# Antibody Fv substitutions against a SAR202 methyltransferase domain

The target was the methylated-DNA-[protein]-cysteine S-methyltransferase DNA binding domain-containing protein of a SAR202 cluster bacterium.

Target sequence: MINCANKLPNTFEKIYAVVSSIPLGLVMTYSQVALYSGVTNPRLVGNALFKLNENNRNIPWQRVVNSRGRISDRSQEQMKNQKNLLESEGVCFDENDRIDLDIYGV

Starting Fv, numbered sequentially along each chain: VH: QVQLKESGPGLVAPSQSLSITCTVSGFSLTKSYVHWVRQPPGKGLEWLGIIAGRDVTGYDSALMSRLSISKDNSKSQVFLKMNSLQSTDTAMYYCASQFAIPGELYIYWGQGTLVTVSA VL: DVLMTQTPLSLPVSLGDQASISCRSSQISILSGGNNLLEWYLQKPGQSPKLLIYKASKRFSGVPDRFSGSGSGTDFTLKISGVEAEDLGVYYCFQIFESSRTFGGGTQLEIK

Structure prediction before any mutation:
Amino acid sequence: MINCANKLPNTFEKIYAVVSSIPLGLVMTYSQVALYSGVTNPRLVGNALFKLNENNRNIPWQRVVNSRGRISDRSQEQMKNQKNLLESEGVCFDENDRIDLDIYGV
Amino acid sequence: QVQLKESGPGLVAPSQSLSITCTVSGFSLTKSYVHWVRQPPGKGLEWLGIIAGRDVTGYDSALMSRLSISKDNSKSQVFLKMNSLQSTDTAMYYCASQFAIPGELYIYWGQGTLVTVSA
Amino acid sequence: DVLMTQTPLSLPVSLGDQASISCRSSQISILSGGNNLLEWYLQKPGQSPKLLIYKASKRFSGVPDRFSGSGSGTDFTLKISGVEAEDLGVYYCFQIFESSRTFGGGTQLEIK
Repeated sequence: MINCANKLPNTFEKIYAVVSSIPLGLVMTYSQVALYSGVTNPRLVGNALFKLNENNRNIPWQRVVNSRGRISDRSQEQMKNQKNLLESEGVCFDENDRIDLDIYGV
Repeated sequence: QVQLKESGPGLVAPSQSLSITCTVSGFSLTKSYVHWVRQPPGKGLEWLGIIAGRDVTGYDSALMSRLSISKDNSKSQVFLKMNSLQSTDTAMYYCASQFAIPGELYIYWGQGTLVTVSA
Repeated sequence: DVLMTQTPLSLPVSLGDQASISCRSSQISILSGGNNLLEWYLQKPGQSPKLLIYKASKRFSGVPDRFSGSGSGTDFTLKISGVEAEDLGVYYCFQIFESSRTFGGGTQLEIK
């Protein structure tokens, strides 16, 4: 009744606003993004980011990682691209391809 | 050994442009980010901007129309340019780099270079 | 523009006292509910600043446990229990935002 408008566009906009707020050199987990966005399902974060073209320079999608501090499974090319972007932002991966969330996490 | 060293003009006339070079050694500029910070004599620290990877990602909003930050990875150098200098731009100028090794955080500052804006 | 206001500007103490320094942001970020991206630095005379606290409350490696940070949102506090002579200098808070960073104005800690 109060929110009769299409919820999916508003949900994605909340997610994009949170992701856009992640500072350079830092990362968030999917669960953190969901929490700050007021979204109960972290899979919606993945869906919203999947809808972004990798060429969208205004949304730093590369700064979202899983709860283990790892890049989420996807094509090898996409995973390498995300890793290269994060490394160019000063984010360090250990020998197990993990990011220390105590240092780099929001 | 990690080092950052600023090199600047010392004395600059009002309305002219400032160019400062930060030369880094002991770490990869392509895997770090570098801040520019200044401190007017007897006053506090002022953040100016940040560069990481291939692109500048932020400037102080009040100064952004006058600031330009760039780098040359092959020379391990980061550059600060500021136009339309005024006497209030007199300050010690620092570059600083933050990078992490797994399990540790390292922050390194240069010694600073004094720039005086005076006729 | 974001302003970071530190109080007091000058804090004279006796050795062994507790010192408390406040930092307040003029804006609340989108991450304010869990946003603790505030750092504390100490600049001793003639030296570059050194990190003490990150993420509002986490002590940097080698920082004595007499330093503690707290706060969230727009209001942050650094406390020093049992001030020592080596703690003299100017303390700065530093707030991290998405595309910018901002120092507070500084608080000079000095011995009476």

All structures and effects on binding described here were computed, not measured.

## Contacts across the VH and VL loops

The first mutant applied VH Tyr33→Phe + VL Phe97→Tyr to the starting Fv, which served as the template. Tyr33 had rested against target Leu24, while Phe97 grazed target Pro23. The mutant was expected to be a weaker binder. It could not be placed reliably on the target, so it remained unclear whether the lost hydroxyl or the added one mattered.

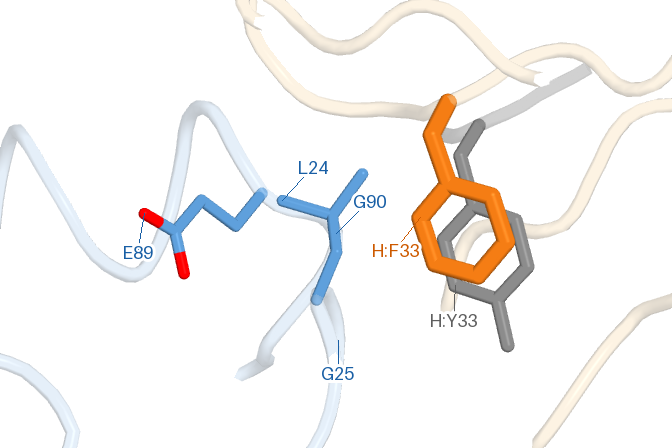
VH Tyr33→Phe beside target Leu24, Gly25, Glu89 and Gly90, with the old side chain gray, the new one orange and target residues blue. The close-ups each come from a single predicted structure, whose polar contacts are dashed; a bond that most other predictions lack is treated as absent in the text.

In VH Gly53→Glu + VL Leu37→Val, the glycine had formed a backbone-to-backbone hydrogen bond with target Ser88, and the leucine had lain against target Pro23, Leu26 and Val106. This pair was far inferior by the score, with no dependable binding arrangement. A side chain at VH 53 may have crowded the backbone contact, and valine may have been too short for the nonpolar patch.

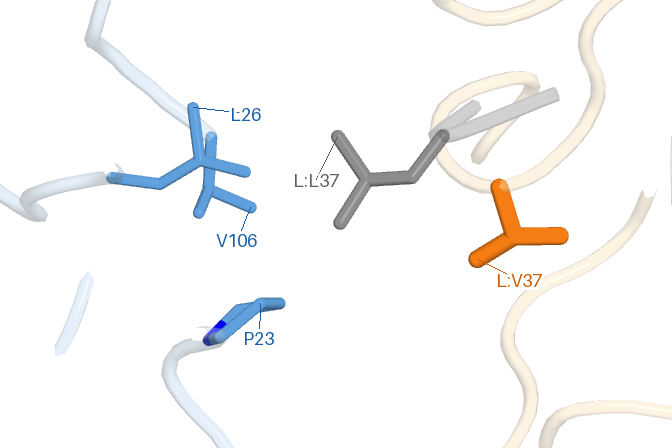
VL Leu37→Val, overlaid on the template's pose, with target Pro23, Leu26 and Val106.

VH Ala52→Met + VL Lys55→Arg replaced an alanine touching target Leu24 and Glu89 and a lysine hydrogen-bonded to the backbone of target Leu101, Asp102 and Gly105. A much weaker binder was predicted, and its position was uncertain. Methionine may have been too large, or arginine's flat guanidinium may have fitted poorly among carbonyls that suited lysine's compact amine.

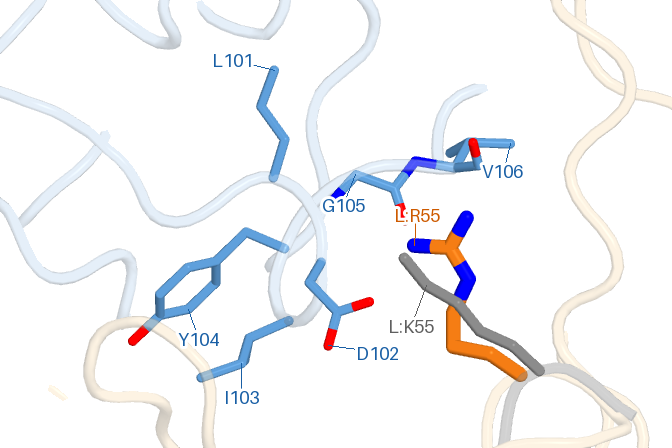
VL Lys55→Arg, overlaid on the template's pose, with target residues Leu101 to Val106.

VH Ser32→Leu + VH Pro102→Met came next. Ser32 had only brushed target Ser88 and Gly90, whereas Pro102 sat against target Cys92 and Asp94. By the score the mutant fell far below the template, and no trustworthy complex emerged. Losing proline could have loosened CDR-H3, although the bulkier residue at VH 32 could also have been responsible.

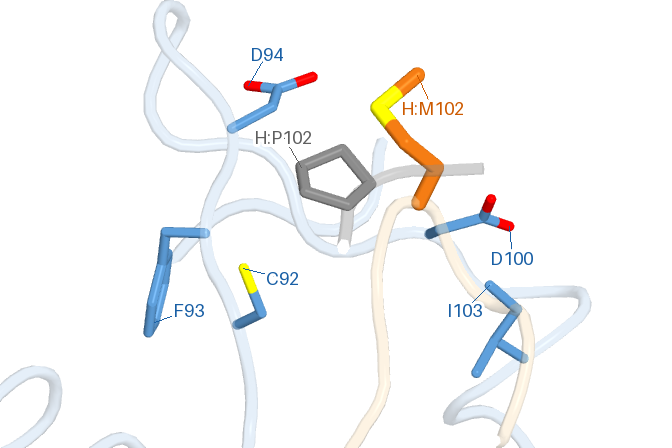
VH Pro102→Met, overlaid on the template's pose, near target Cys92, Phe93, Asp94, Asp100 and Ile103.

## CDR-L1 and the Ser88 region of the target

Before VL Leu31→Tyr + VL Tyr54→His, Leu31 contacted target Met28 and Tyr36, and framework Tyr54 hydrogen-bonded to target Asp102. Predicted binding was essentially unchanged, and the template was retained. Tyr31 kept both contacts, reached target Ser21, Pro23 and Val106, and hydrogen-bonded to the backbone of target Ser21 and Ile22. His54 made little contact with Asp102, so a gain at one site may have offset a loss at the other.

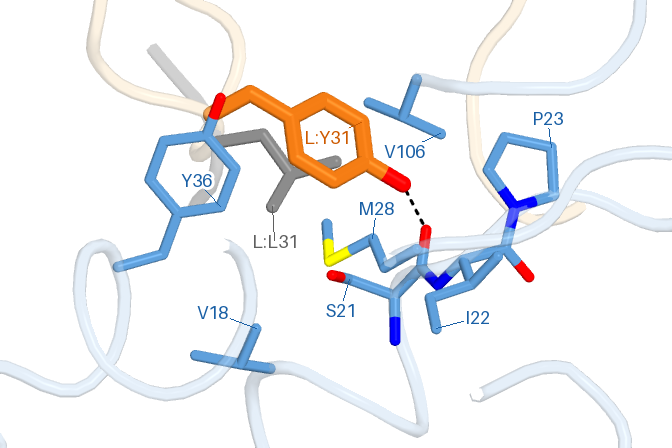
VL Leu31→Tyr among target Ser21, Ile22, Pro23, Met28, Tyr36 and Val106.

VH Gly53→Pro + VL Leu31→Pro altered the backbone partner of target Ser88 and the side chain lying on target Met28 and Tyr36. The result was expected to be a far weaker binder and could not be positioned with confidence. Proline lacks an amide hydrogen and restricts the backbone, which could have distorted either loop.

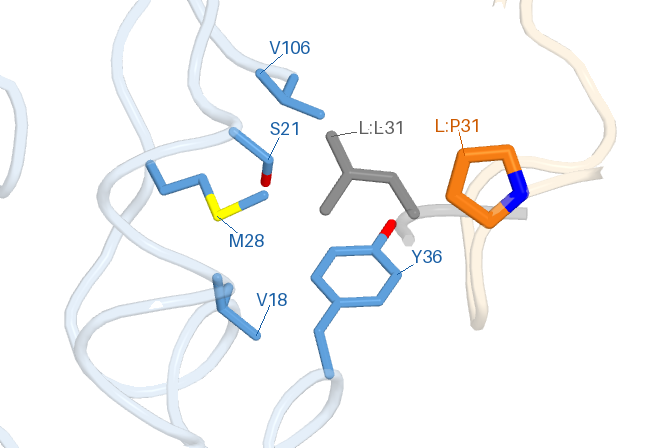
VL Leu31→Pro, overlaid on the template's pose, near target Ser21, Met28, Tyr36 and Val106.

VH Gly53→Leu + VH Gly103→Asp replaced the glycine bonded to target Ser88 and another at the edge of target Asp100. The mutant was markedly inferior by the score, again without a reliable complex. Asp103 may have been repelled by Asp100. All three replacements of Gly53 had now accompanied large losses, suggesting a need for glycine, although none was tested alone.

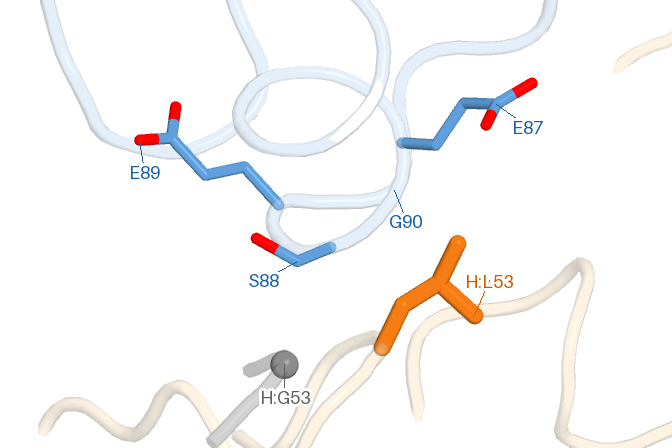
VH Gly53→Leu beside target Glu87, Ser88, Glu89 and Gly90.

VH Tyr33→Leu + VL Leu31→Phe exchanged the ring on target Leu24 for an aliphatic group, and did the reverse beside target Met28 and Tyr36. This mutant was expected to be a much stronger binder and became the template. Leu33 touched target Leu24 and Glu89, while Phe31 added target Ser21 and Val106 to its contacts. Both plausibly improved the fit, but their shares could not be separated.

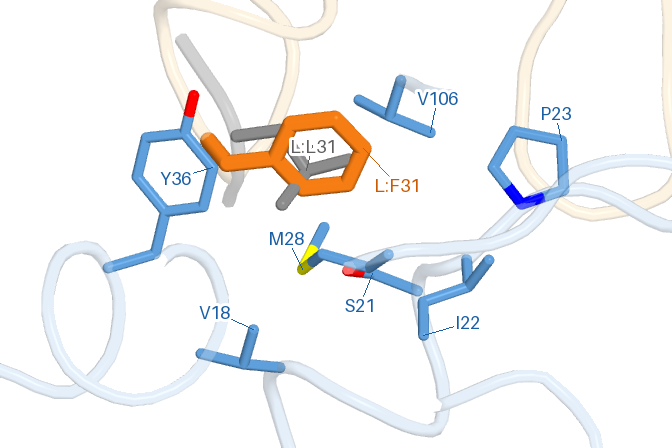
VL Leu31→Phe among target Ser21, Pro23, Met28, Tyr36 and Val106.

VL Phe31→Pro + VL Leu37→Asp removed that ring together with the leucine covering target Pro23, Leu26 and Val106. The pair was inferior to the new template by the score. Pro31 touched only target Ser21, and Asp37 only target Leu26. VL Ile30 picked up target Met28 and Val106, but VL Tyr54 and Lys55 lost hydrogen bonds to the target's Leu101–Asp102 segment. Thinner nonpolar cover probably let the light chain shift.

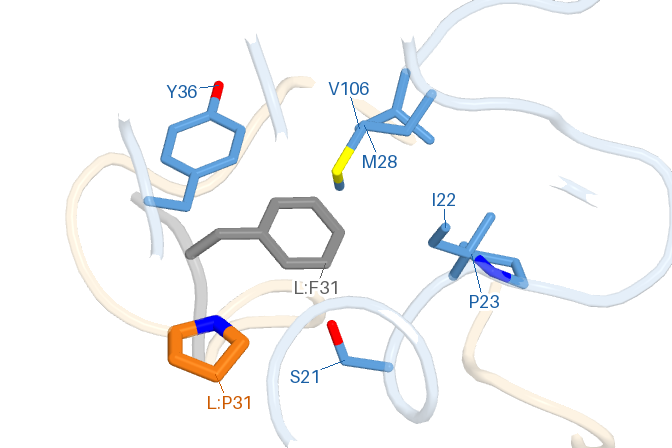
VL Phe31→Pro near target Ser21, Pro23, Met28, Tyr36 and Val106.

## The target's Pro23–Leu24 patch

In VH Leu33→Asp + VH Ala52→Thr, both original residues had contacted target Leu24, and Leu33 also met target Glu89. Predicted binding weakened sharply, and the placement on the target became uncertain. A carboxylate between a leucine and a glutamate was probably unfavorable, and branched threonine may have added crowding.

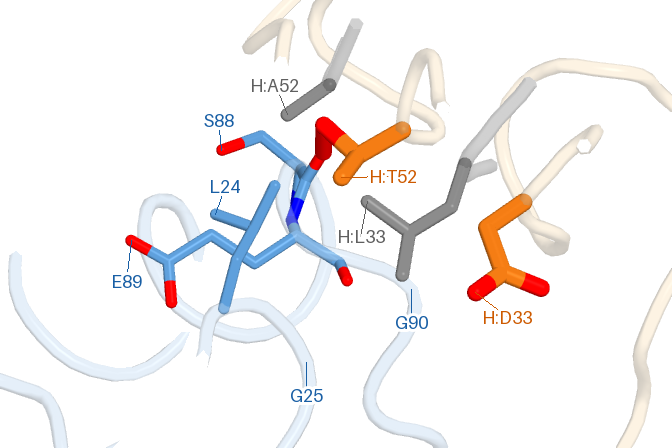
VH Leu33→Asp + VH Ala52→Thr near target Leu24, Gly25, Ser88, Glu89 and Gly90.

VL Leu37→Ile + VL Ile96→Asp changed two residues flanking target Pro23, the first of which also reached target Leu26 and Val106. A weaker binder was expected. Ile37 only skimmed Pro23 and Leu26, while Asp96 stayed on Pro23. The hydrogen bonds from VL Tyr54 to target Asp102 and from VL Arg101 to the target Leu24 backbone disappeared. Leucine's shape seemed to matter at VL 37, though placing a charge against proline may also have been costly.

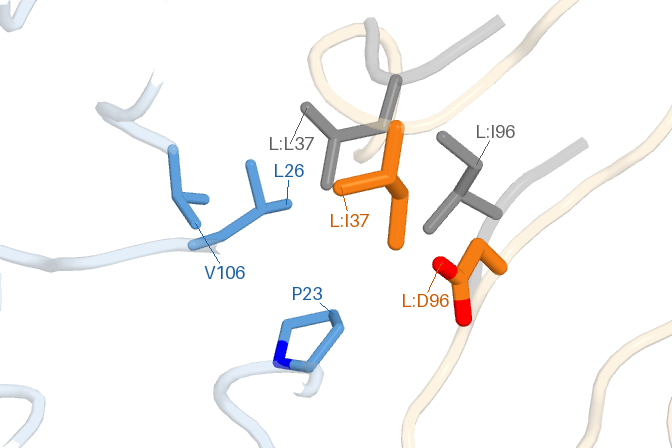
VL Leu37→Ile + VL Ile96→Asp with target Pro23, Leu26 and Val106.

VH Leu33→Met + VH Val56→Asn substituted two neighbors of target Leu24. The mutant proved far inferior by the score. Both new residues still touched Leu24, and Met33 traded target Glu89 for target Gly25. These modest contact changes did not explain so large a decline.

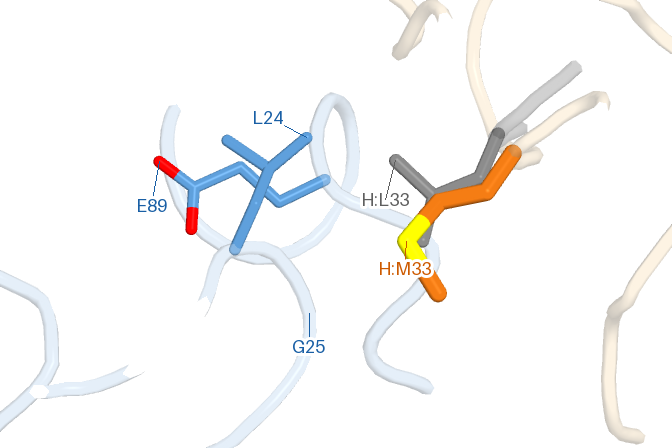
VH Leu33→Met with target Leu24, Gly25 and Glu89.

VH Leu33→Trp + VH Ile50→Gln likewise replaced two side chains packed against target Leu24. The mutant was expected to bind much more weakly. Trp33 contacted target Leu24 and Gly25 and hydrogen-bonded to the target Glu89 backbone, but Gln50 scarcely reached Leu24 and VH Ala52 lost it. The backbone bond to target Ser88 passed from VH Gly53 to VH Arg54. The large indole or the polar glutamine may have displaced CDR-H2, outweighing the new contacts.

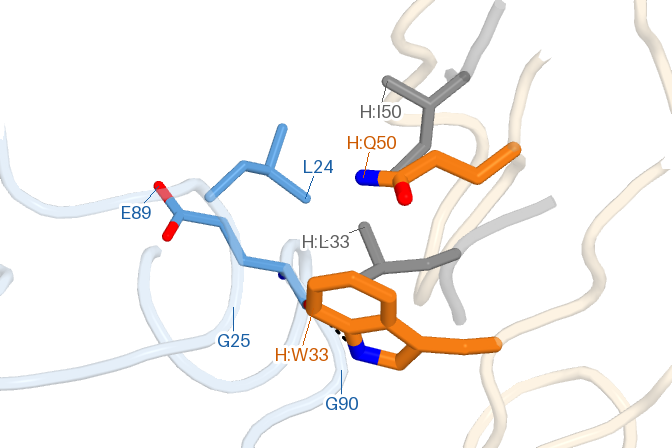
VH Leu33→Trp + VH Ile50→Gln near target Leu24, Gly25, Glu89 and Gly90.

## The rim of the interface

VH Ser32→Lys + VH Ile101→Val involved marginal contacts, the serine with target Glu87, Ser88 and Gly90 and the isoleucine with target Cys92. By the score the mutant was comparable to the template, which was kept. Lys32 just reached Gly90, and Val101 made no lasting contact. VH Pro102 lost target Cys92, and VL Phe31 lost target Ser21 and Tyr36, with little apparent consequence. The substituted sites seemed to contribute little directly.

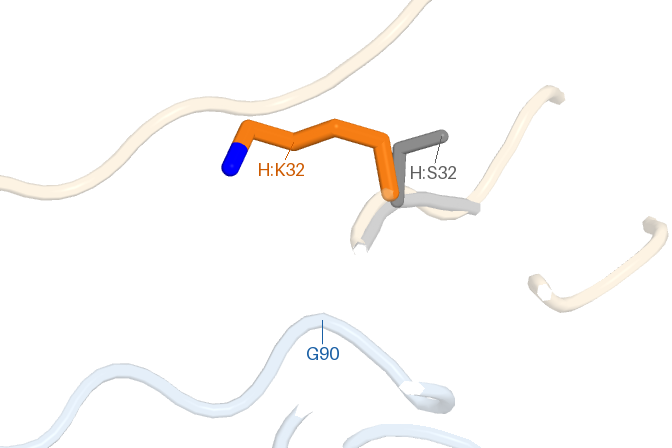
VH Ser32→Lys beside target Gly90.

In VH Arg54→Asn + VL Gly33→Asn, the arginine had packed against target Leu85 and Ser88 and formed a salt bridge with target Glu89, while lying close to target Arg63. The glycine had grazed target Tyr36. The mutant was expected to be a stronger binder and was adopted as the template. Asn54 touched and hydrogen-bonded to Ser88, whereas Asn33 remained peripheral. Relief of repulsion from Arg63, with the new hydrogen bond, may have outweighed the lost salt bridge.

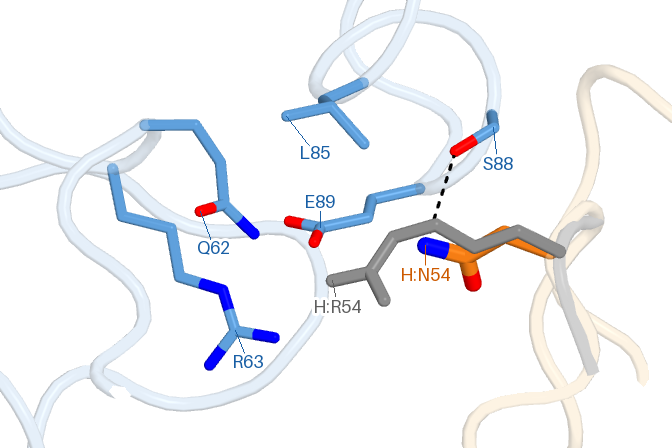
VH Arg54→Asn near target Gln62, Arg63, Leu85, Ser88 and Glu89.

VH Gly58→Glu + VL Glu98→Gly replaced a glycine with no steady target contact and a glutamate resting on target Ser21. The pair was superior by the score and was carried forward. Glu58 packed against target Leu24, which VH Val56 no longer did. Gly98 only brushed target Ser21 and Pro23, and VL Leu37 gained contact with Pro23. Glutamate's methylene groups may have helped cover Leu24, while removing VL Glu98 may have let the light chain settle.

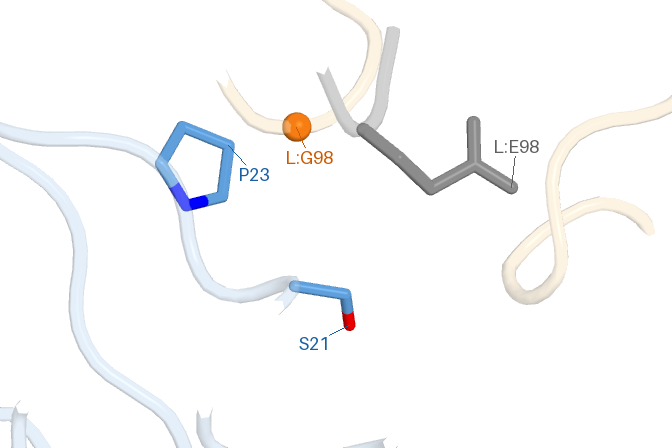
VL Glu98→Gly beside target Ser21 and Pro23.

## What the target wants from a binder

The best design carried VH Tyr33→Leu + Arg54→Asn + Gly58→Glu and VL Leu31→Phe + Gly33→Asn + Glu98→Gly. It was expected to be a much stronger binder than the starting Fv, and its interface was modelled with confidence.

Final Fv: VH: QVQLKESGPGLVAPSQSLSITCTVSGFSLTKSLVHWVRQPPGKGLEWLGIIAGNDVTEYDSALMSRLSISKDNSKSQVFLKMNSLQSTDTAMYYCASQFAIPGELYIYWGQGTLVTVSA VL: DVLMTQTPLSLPVSLGDQASISCRSSQISIFSNGNNLLEWYLQKPGQSPKLLIYKASKRFSGVPDRFSGSGSGTDFTLKISGVEAEDLGVYYCFQIFGSSRTFGGGTQLEIK

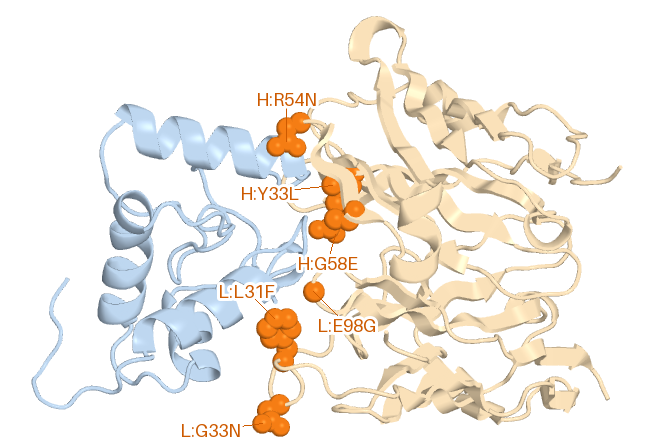
The whole final complex, with the target pale blue, the binder pale orange and side chains that differ from the start as orange spheres.

The predictions favored closely fitted, mostly nonpolar cover for the target's Pro23–Leu24 patch. VH Leu33, Ile50 and the small Ala52 surrounded Leu24, joined by Glu58, while VL Leu37 and Ile96 covered Pro23. An aromatic ring at VL 31 suited the surface formed by target Ser21, Met28, Tyr36 and Val106. VH Ala100, Pro102 and Leu105 added packing around target Cys92, Asp94, Ile103 and Tyr104.

The favored polar contacts often engaged the target's backbone: VH Gly53 at Ser88, VL Lys55 at Leu101, Asp102 and Gly105, VL Arg101 at Leu24, and VL Asn35 at Val106. A neutral hydrogen-bonding residue appeared to suit VH 54, and VH Lys31 formed a salt bridge with target Glu87.

The predictions argued against any side chain at VH 53, larger residues at VH 52, proline at VL 31, acidic residues at VH 33 or VL 37 and 96, and positive charge near target Arg63. Even conservative replacements of VH Leu33, VL Leu37 and VL Lys55 accompanied weaker predicted binding. Because every mutant carried two substitutions, these preferences for single positions remained inferences.